# Shaping a minibinder against a Pseudomonas GNAT acetyltransferase

Target, a GNAT family acetyltransferase from Pseudomonas: MIYLALANDDEGRLLGFCQLYPSYSSLSLKRVWILNDIYVAEDARRQLVADHLMKQAKKMAKETHAVRLRVSTSSNNDVAQKVYESIGFKEDTQFKNYVLPINSD

Starting minibinder, 91 residues: GPLSYEERIKEFEKKLTMLPISTSGKTLAVRLIKAEKVIRPLTVEFKSEEEAEKAFHEGLMTYLKYAKEQGDAEKGEEEAFKLFEKIKAEQ

In the starting model, the binder's first strand paired with the target's N-terminal strand through backbone hydrogen bonds. On one side of this shared sheet, binder helix 1 met the target helix carrying L48, V49 and H52. On the other, binder helices 2 and 3 covered parts of the target between I2 and L14.

All structures and outcomes here were computed, with each verdict drawn from a predicted interface rather than an experiment. Each mutant was built on, and compared with, the best design up to that point, called the baseline.

## Helix 1 and the pairing strand

The first mutant was F12Y/M18V. Binder F12 had nestled among target L15, R45, L48 and V49, while M18, on the strand, had touched target A7, L53 and Q56. The pair was flagged for a large predicted loss of affinity. The mutant could not be placed reliably on the target. A new hydroxyl in a mostly hydrophobic patch may have been costly, but neither change was tested alone.

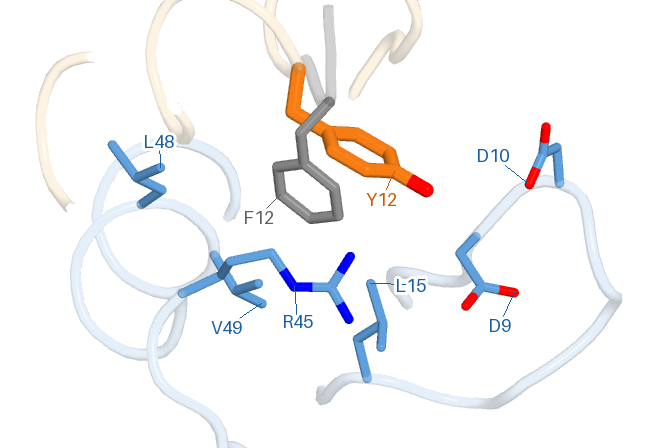
F12Y laid onto the earlier pose near target L15, R45, L48 and V49, with the old side chain gray, the new one orange and target residues blue. The close-ups each come from a single predicted structure, whose polar contacts are dashed; the text follows the consensus of the predictions, so the two can differ.

L16N changed a binder leucine at the start of the strand that had rested against target H52. Relative to the baseline, it made the predicted interaction weaker. No dependable binding mode emerged, which suggested that the starting interface relied on that leucine's packing.

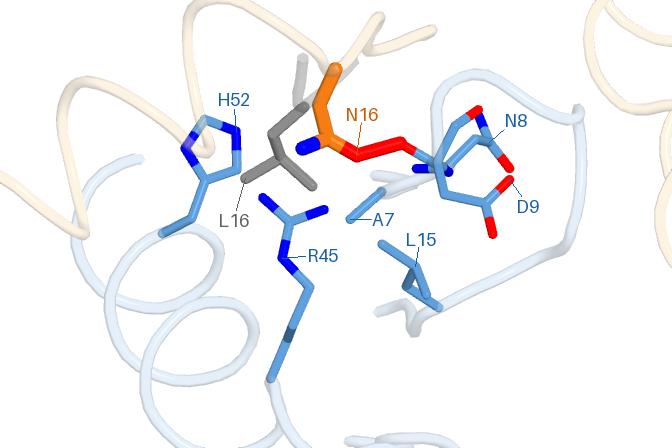
L16N with target A7, N8, D9, L15 and H52.

L16F/L19S altered the same H52 contact along with binder L19, which had paired with the backbone of target L6 and packed against that residue. Its computed binding was judged far worse, and its placement was uncertain. Serine offers less nonpolar surface than leucine and phenylalanine needs more room, so either could have contributed.

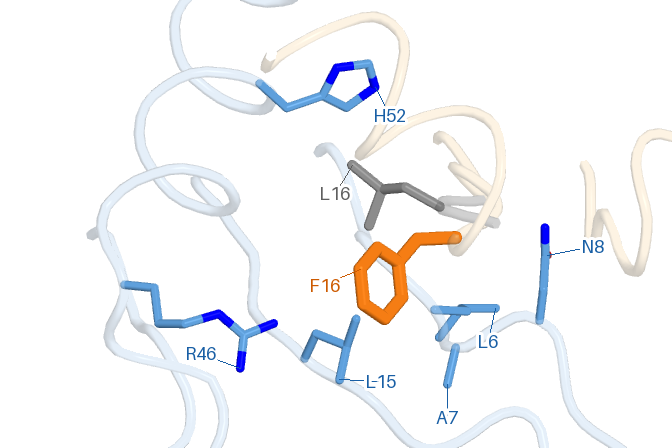
L16F with target L6, A7, N8, L15 and H52.

## Helix 2 and the shared sheet

F56A removed a ring from binder helix 2 that had lain against target I2 and L4. The change was expected to raise affinity greatly, and this mutant became the baseline. A56 now touched target Y3, and binder H57 hydrogen-bonded to the same tyrosine. Binder K68 reached target L14 and binder K15 formed a salt bridge with target D10, although the bridge from binder E36 to target K55 was lost.

The bulky ring had probably kept the helix from settling onto the sheet. Other residues changed partners too: binder P20 moved from target Y3 to L4, and binder L60 from target L4 to Y3. Shrinking one side chain appeared to have reseated the interface.

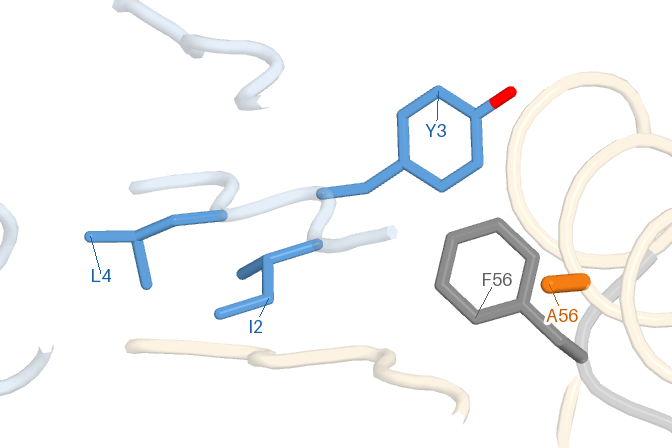
F56A with target I2, Y3 and L4.

L16W/P20W put tryptophans at two binder strand positions, where L16 had contacted target L6 and H52, and P20 target L4. The prediction flagged a large loss of affinity. W16 kept the leucine's partners and W20 spread across target I2, L4 and M60, but binder A56 and H57 both lost hold of target Y3. The added bulk may have displaced helix 2, a cost that new local packing did not repay.

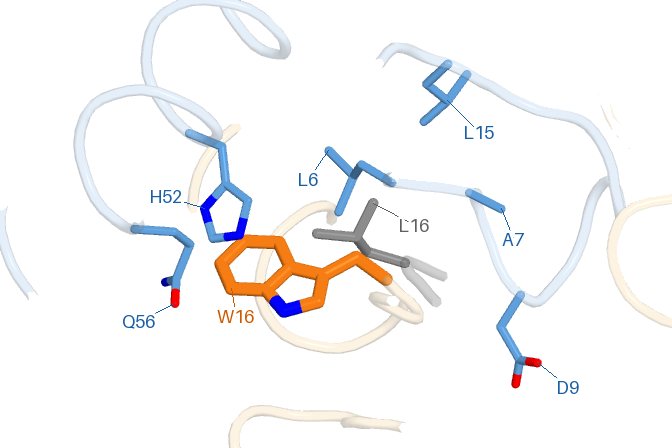
L16W with target L6, L15, H52 and Q56.

L60F enlarged a residue of binder helix 2 that had touched target Y3. The modelled interaction was neither stronger nor weaker than the baseline's, and the change was set aside. F60 kept Y3 and also reached target F17. Gains and losses elsewhere, including a lost hydrogen bond from binder Y5 to target D51, may have cancelled out.

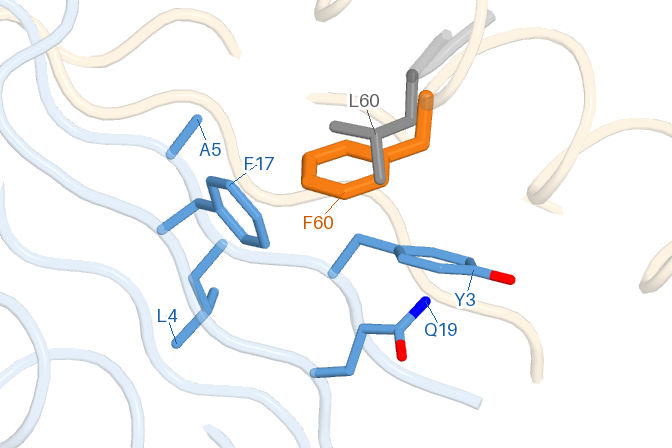
L60F with target Y3, A5, F17 and Q19.

M18V/L60F combined that change with a shorter side chain at binder position 18, where methionine had been touching target L6, H52 and Q56. Predicted binding was judged better, and both changes joined F56A in the baseline. V18 retained L6 and Q56, F60 spanned target Y3 and F17, and binder R31 gained a salt bridge to target E63.

Since L60F alone had been neutral, the gain pointed to M18V, at least in the company of F60. Valine's beta-branched shape favors strands and may have steadied the pairing. Its presence in the first mutant had been a poor guide to its value here.

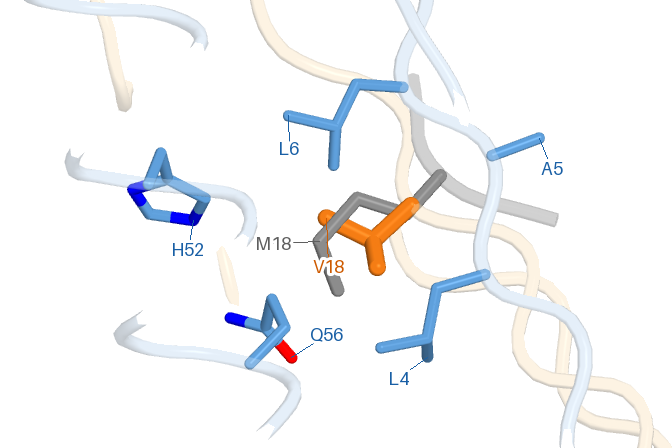
M18V with target L4, L6, H52 and Q56.

K68F replaced a lysine of binder helix 2 that had leaned on target L14 and Y39. It was expected to leave affinity intact and was not adopted. The ring met the same partners, suggesting that lysine's hydrocarbon stem already supplied the useful packing.

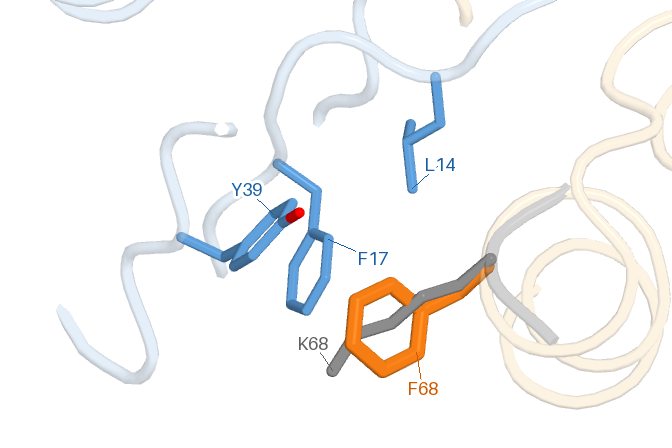
K68F with target L14, F17 and Y39.

## The start of the strand, beside target H52

In L16V/R31Y, binder L16 had touched target L6 and H52, while R31, on the second strand, had paired with target E63 close to the like-charged K59. The prediction flagged little effect on affinity, so the baseline stood. V16 only grazed the target, and Y31 found no lasting partner. Losing the salt bridge may have been offset by relief from the repulsion.

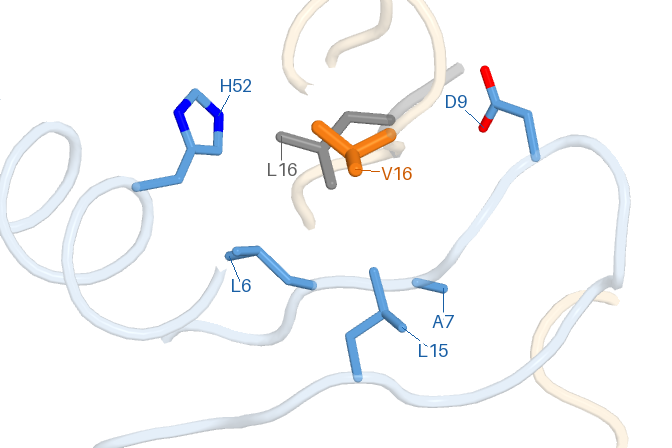
L16V with target L6, A7, D9, L15 and H52.

L16D/A67L changed the same leucine together with binder A67, which had only skimmed target L14. Relative to the baseline, the computed interaction was weaker. L67 packed against target A7 and L14, but binder Y63 lost that L14 contact, and D16 made only glancing contacts. A carboxylate near target D9 could have been unfavorable, as could crowding around L14; the pair did not distinguish these explanations.

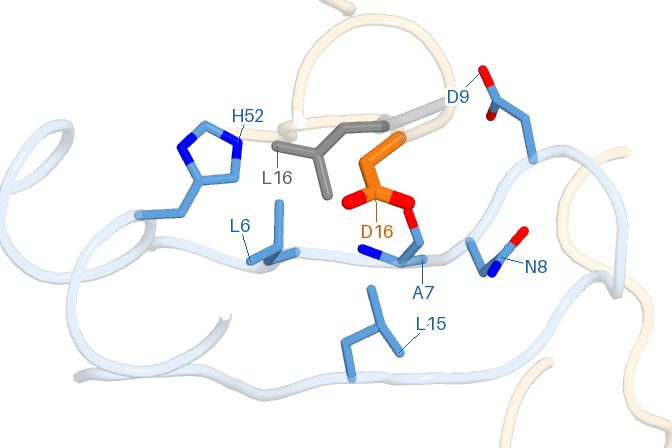
L16D with target L6, D9, L15 and H52.

K15H/L16T again replaced L16, now with binder K15, which had bonded to the backbone of target D9 and formed a salt bridge with D10. Modelled binding was judged equivalent, and neither change was kept. H15 preserved the backbone bond and hydrogen-bonded to D10, while T16 both touched and hydrogen-bonded to target H52. These polar contacts apparently stood in for the old ones.

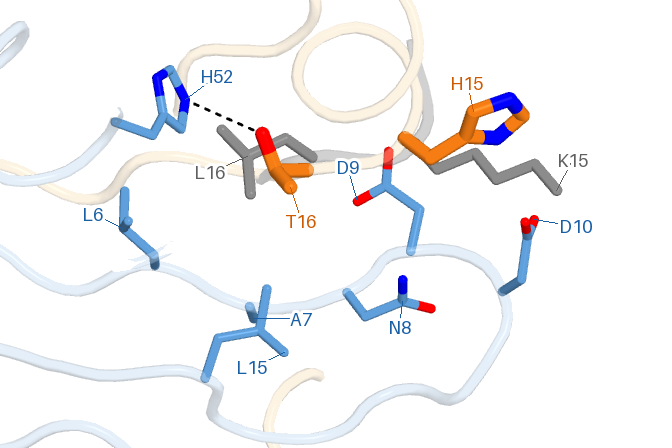
K15H/L16T with target L6, D9, D10 and H52.

## Along the strand and its flanking helices

L19V changed a binder residue whose backbone paired with target A5, one place along from its partner in the starting model. Affinity was expected to stay the same, and leucine remained. V19 made the same bond, as seemed reasonable for a position that engaged the target through its main chain.

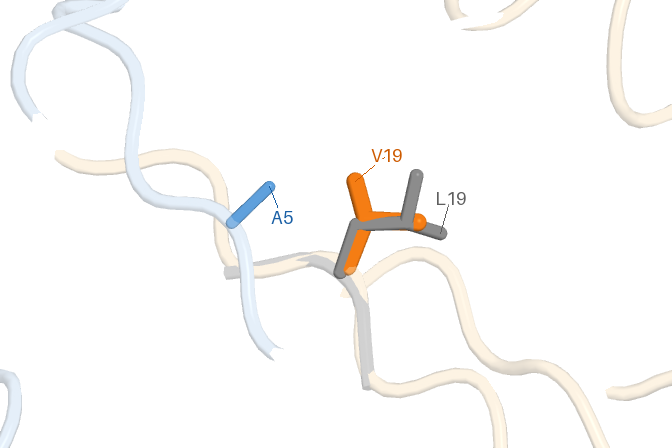
L19V with target A5.

R8E/I9M altered two residues of binder helix 1, both of which had only brushed target L48. The pair was flagged as making no predicted difference to affinity and was left behind. M9 packed against L48 while E8 stayed peripheral, so extra contact at this rim seemed to be worth little.

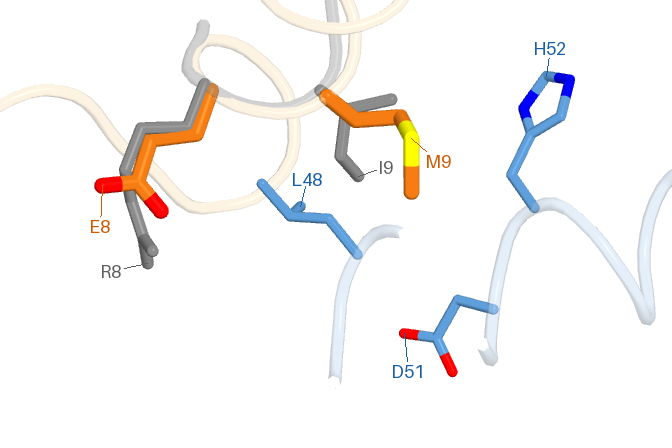
R8E/I9M with target L48, D51 and H52.

I21R replaced a binder isoleucine that had both paired with the backbone of target Y3 and packed against that residue. It made the predicted interaction far weaker than the baseline's. No trustworthy complex was obtained. A long, charged side chain was probably a poor substitute for a compact hydrophobic one beside Y3, where the binder's strand and helix 2 converged.

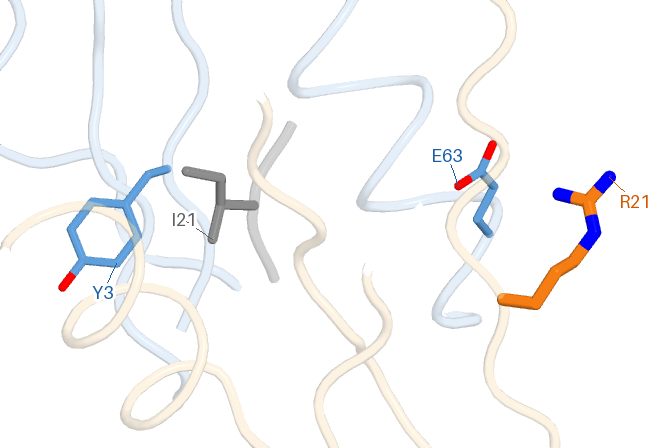
I21R laid onto the earlier pose, with target Y3 and E63.

L16M put a more flexible side chain at the binder's contact with target L6 and H52. Its computed binding was judged equivalent, and the baseline was retained. M16 kept H52 and traded L6 for target L15, apparently an even exchange of nonpolar packing.

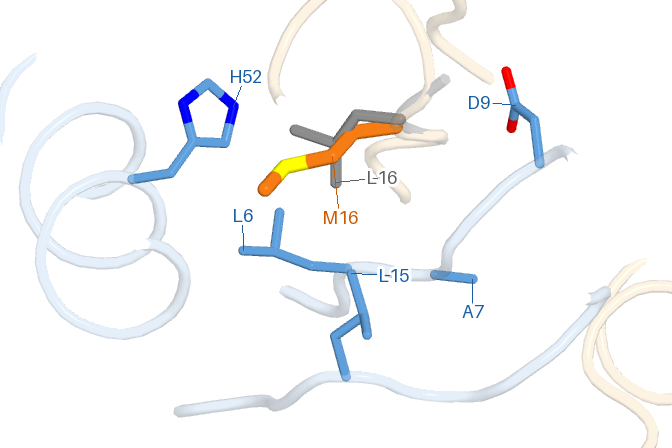
L16M with target L6, L15 and H52.

In T23S/E36F, binder T23 had tied the end of the strand to the backbone of target M1, while E36, in a loop, had scarcely reached target K55. Together the changes were expected to lower affinity sharply. The pose was too uncertain for contacts to explain why. Serine might have loosened the strand end, or phenylalanine might have disturbed the loop.

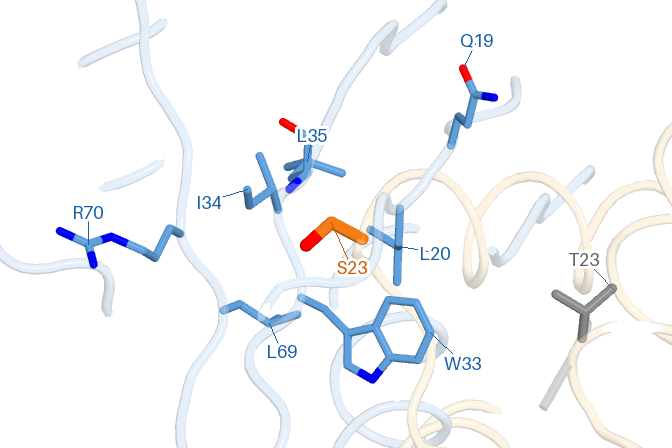
T23S laid onto the earlier pose, with target Q19, L20, W33, I34 and L35.

T17I/E77F changed binder T17, which had paired with the backbone of target A7 and hydrogen-bonded to D9, and E77 in helix 3, which had grazed target A7. The prediction flagged no real shift in affinity, and the pair was not carried forward. I17 kept the backbone bond and packed against A7 and D9, perhaps compensating for the lost polar contact. F77 had no consistent partner.

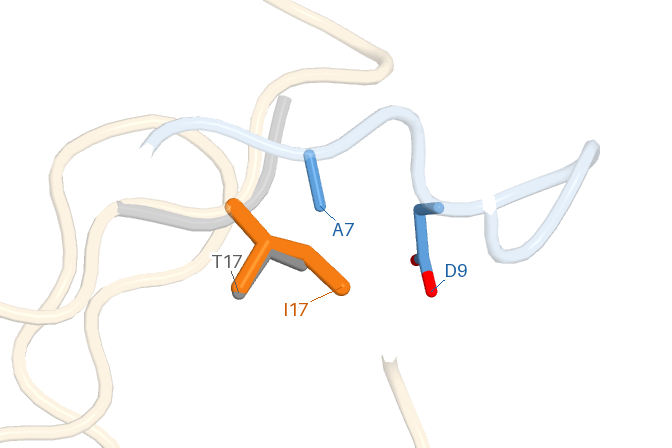
T17I with target A7 and D9.

L16N/P20I changed the binder leucine beside target L6 and H52, and the proline that now rested on target L4 and M60. Relative to the baseline, the modelled interaction was stronger, and both changes were kept. N16 touched and hydrogen-bonded to H52, I20 retained the proline's partners, and binder E36 gained a salt bridge to target K59.

Proline lacks an amide hydrogen and fits poorly in a regular strand, so isoleucine may have improved the backbone while preserving hydrophobic packing. Neither change was isolated on this baseline, however. L16N alone had fared worse in the starting design, so either its setting or its companion mattered.

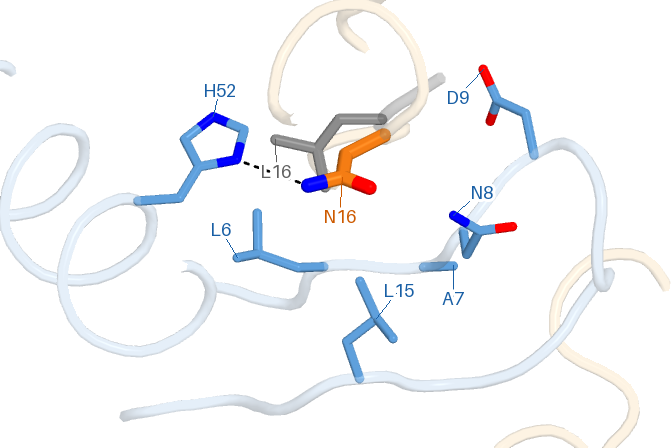
L16N with target L6, A7, D9, L15 and H52.

L64K replaced a leucine of binder helix 2 that had lain against target F17. Predicted binding was judged equivalent, and leucine stayed. K64 still contacted F17, presumably through the nonpolar part of its side chain.

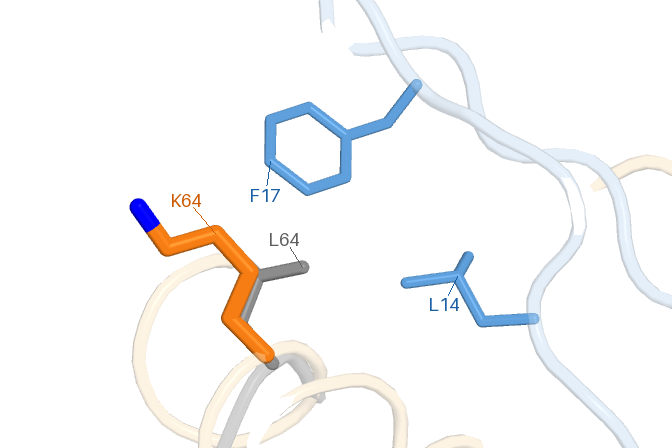
L64K with target L14 and F17.

## The interface as a whole

The best design carried L16N/M18V/P20I/F56A/L60F. It was predicted to bind far better than the start, with a confidently modelled interface.

Final sequence: GPLSYEERIKEFEKKNTVLIISTSGKTLAVRLIKAEKVIRPLTVEFKSEEEAEKAAHEGFMTYLKYAKEQGDAEKGEEEAFKLFEKIKAEQ

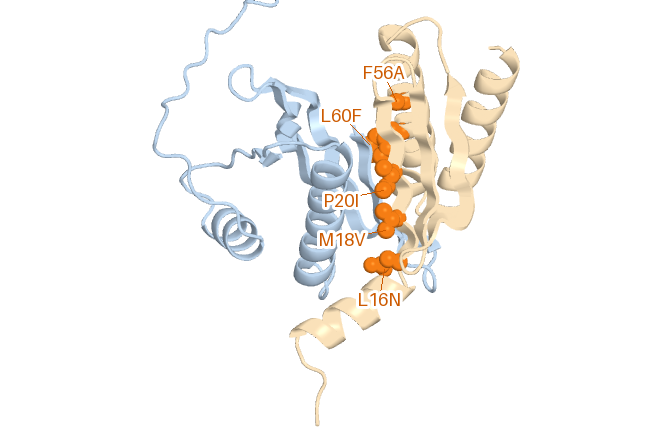
The final complex, with the target pale blue, the binder pale orange and side chains that differ from the start as orange spheres.

The predictions favored a binder that extended the target's sheet, with the backbones of binder residues 15, 17, 19, 21 and 23 paired to target D9, A7, A5, Y3 and M1. Compact, beta-branched hydrophobic residues suited the middle of that strand: V18 against target L6 and Q56, I20 against L4 and M60, and I21 against Y3. On later baselines, binder position 16 accepted modest, uncharged side chains, polar or nonpolar, beside target H52.

On binder helix 2, the models favored a small residue at 56, a hydrogen-bonding H57 and a hydrophobic residue at 60, all gathered around target Y3. Positions 64 and 68 tolerated either lysine or the hydrophobic alternative tested. Binder F12 remained in the patch formed by target L15, R45, L48 and V49, while binder E13, E36 and R31 complemented the charges of target K55, K59 and E63.

The clearest things to avoid were a bulky ring at binder position 56 and arginine at 21. The predictions also disfavored mutants with aromatic residues or aspartate at 16, tryptophan at 20, tyrosine at 12, serine at 19 or 23, phenylalanine at 36 or leucine at 67, though each of these was seen only alongside another change.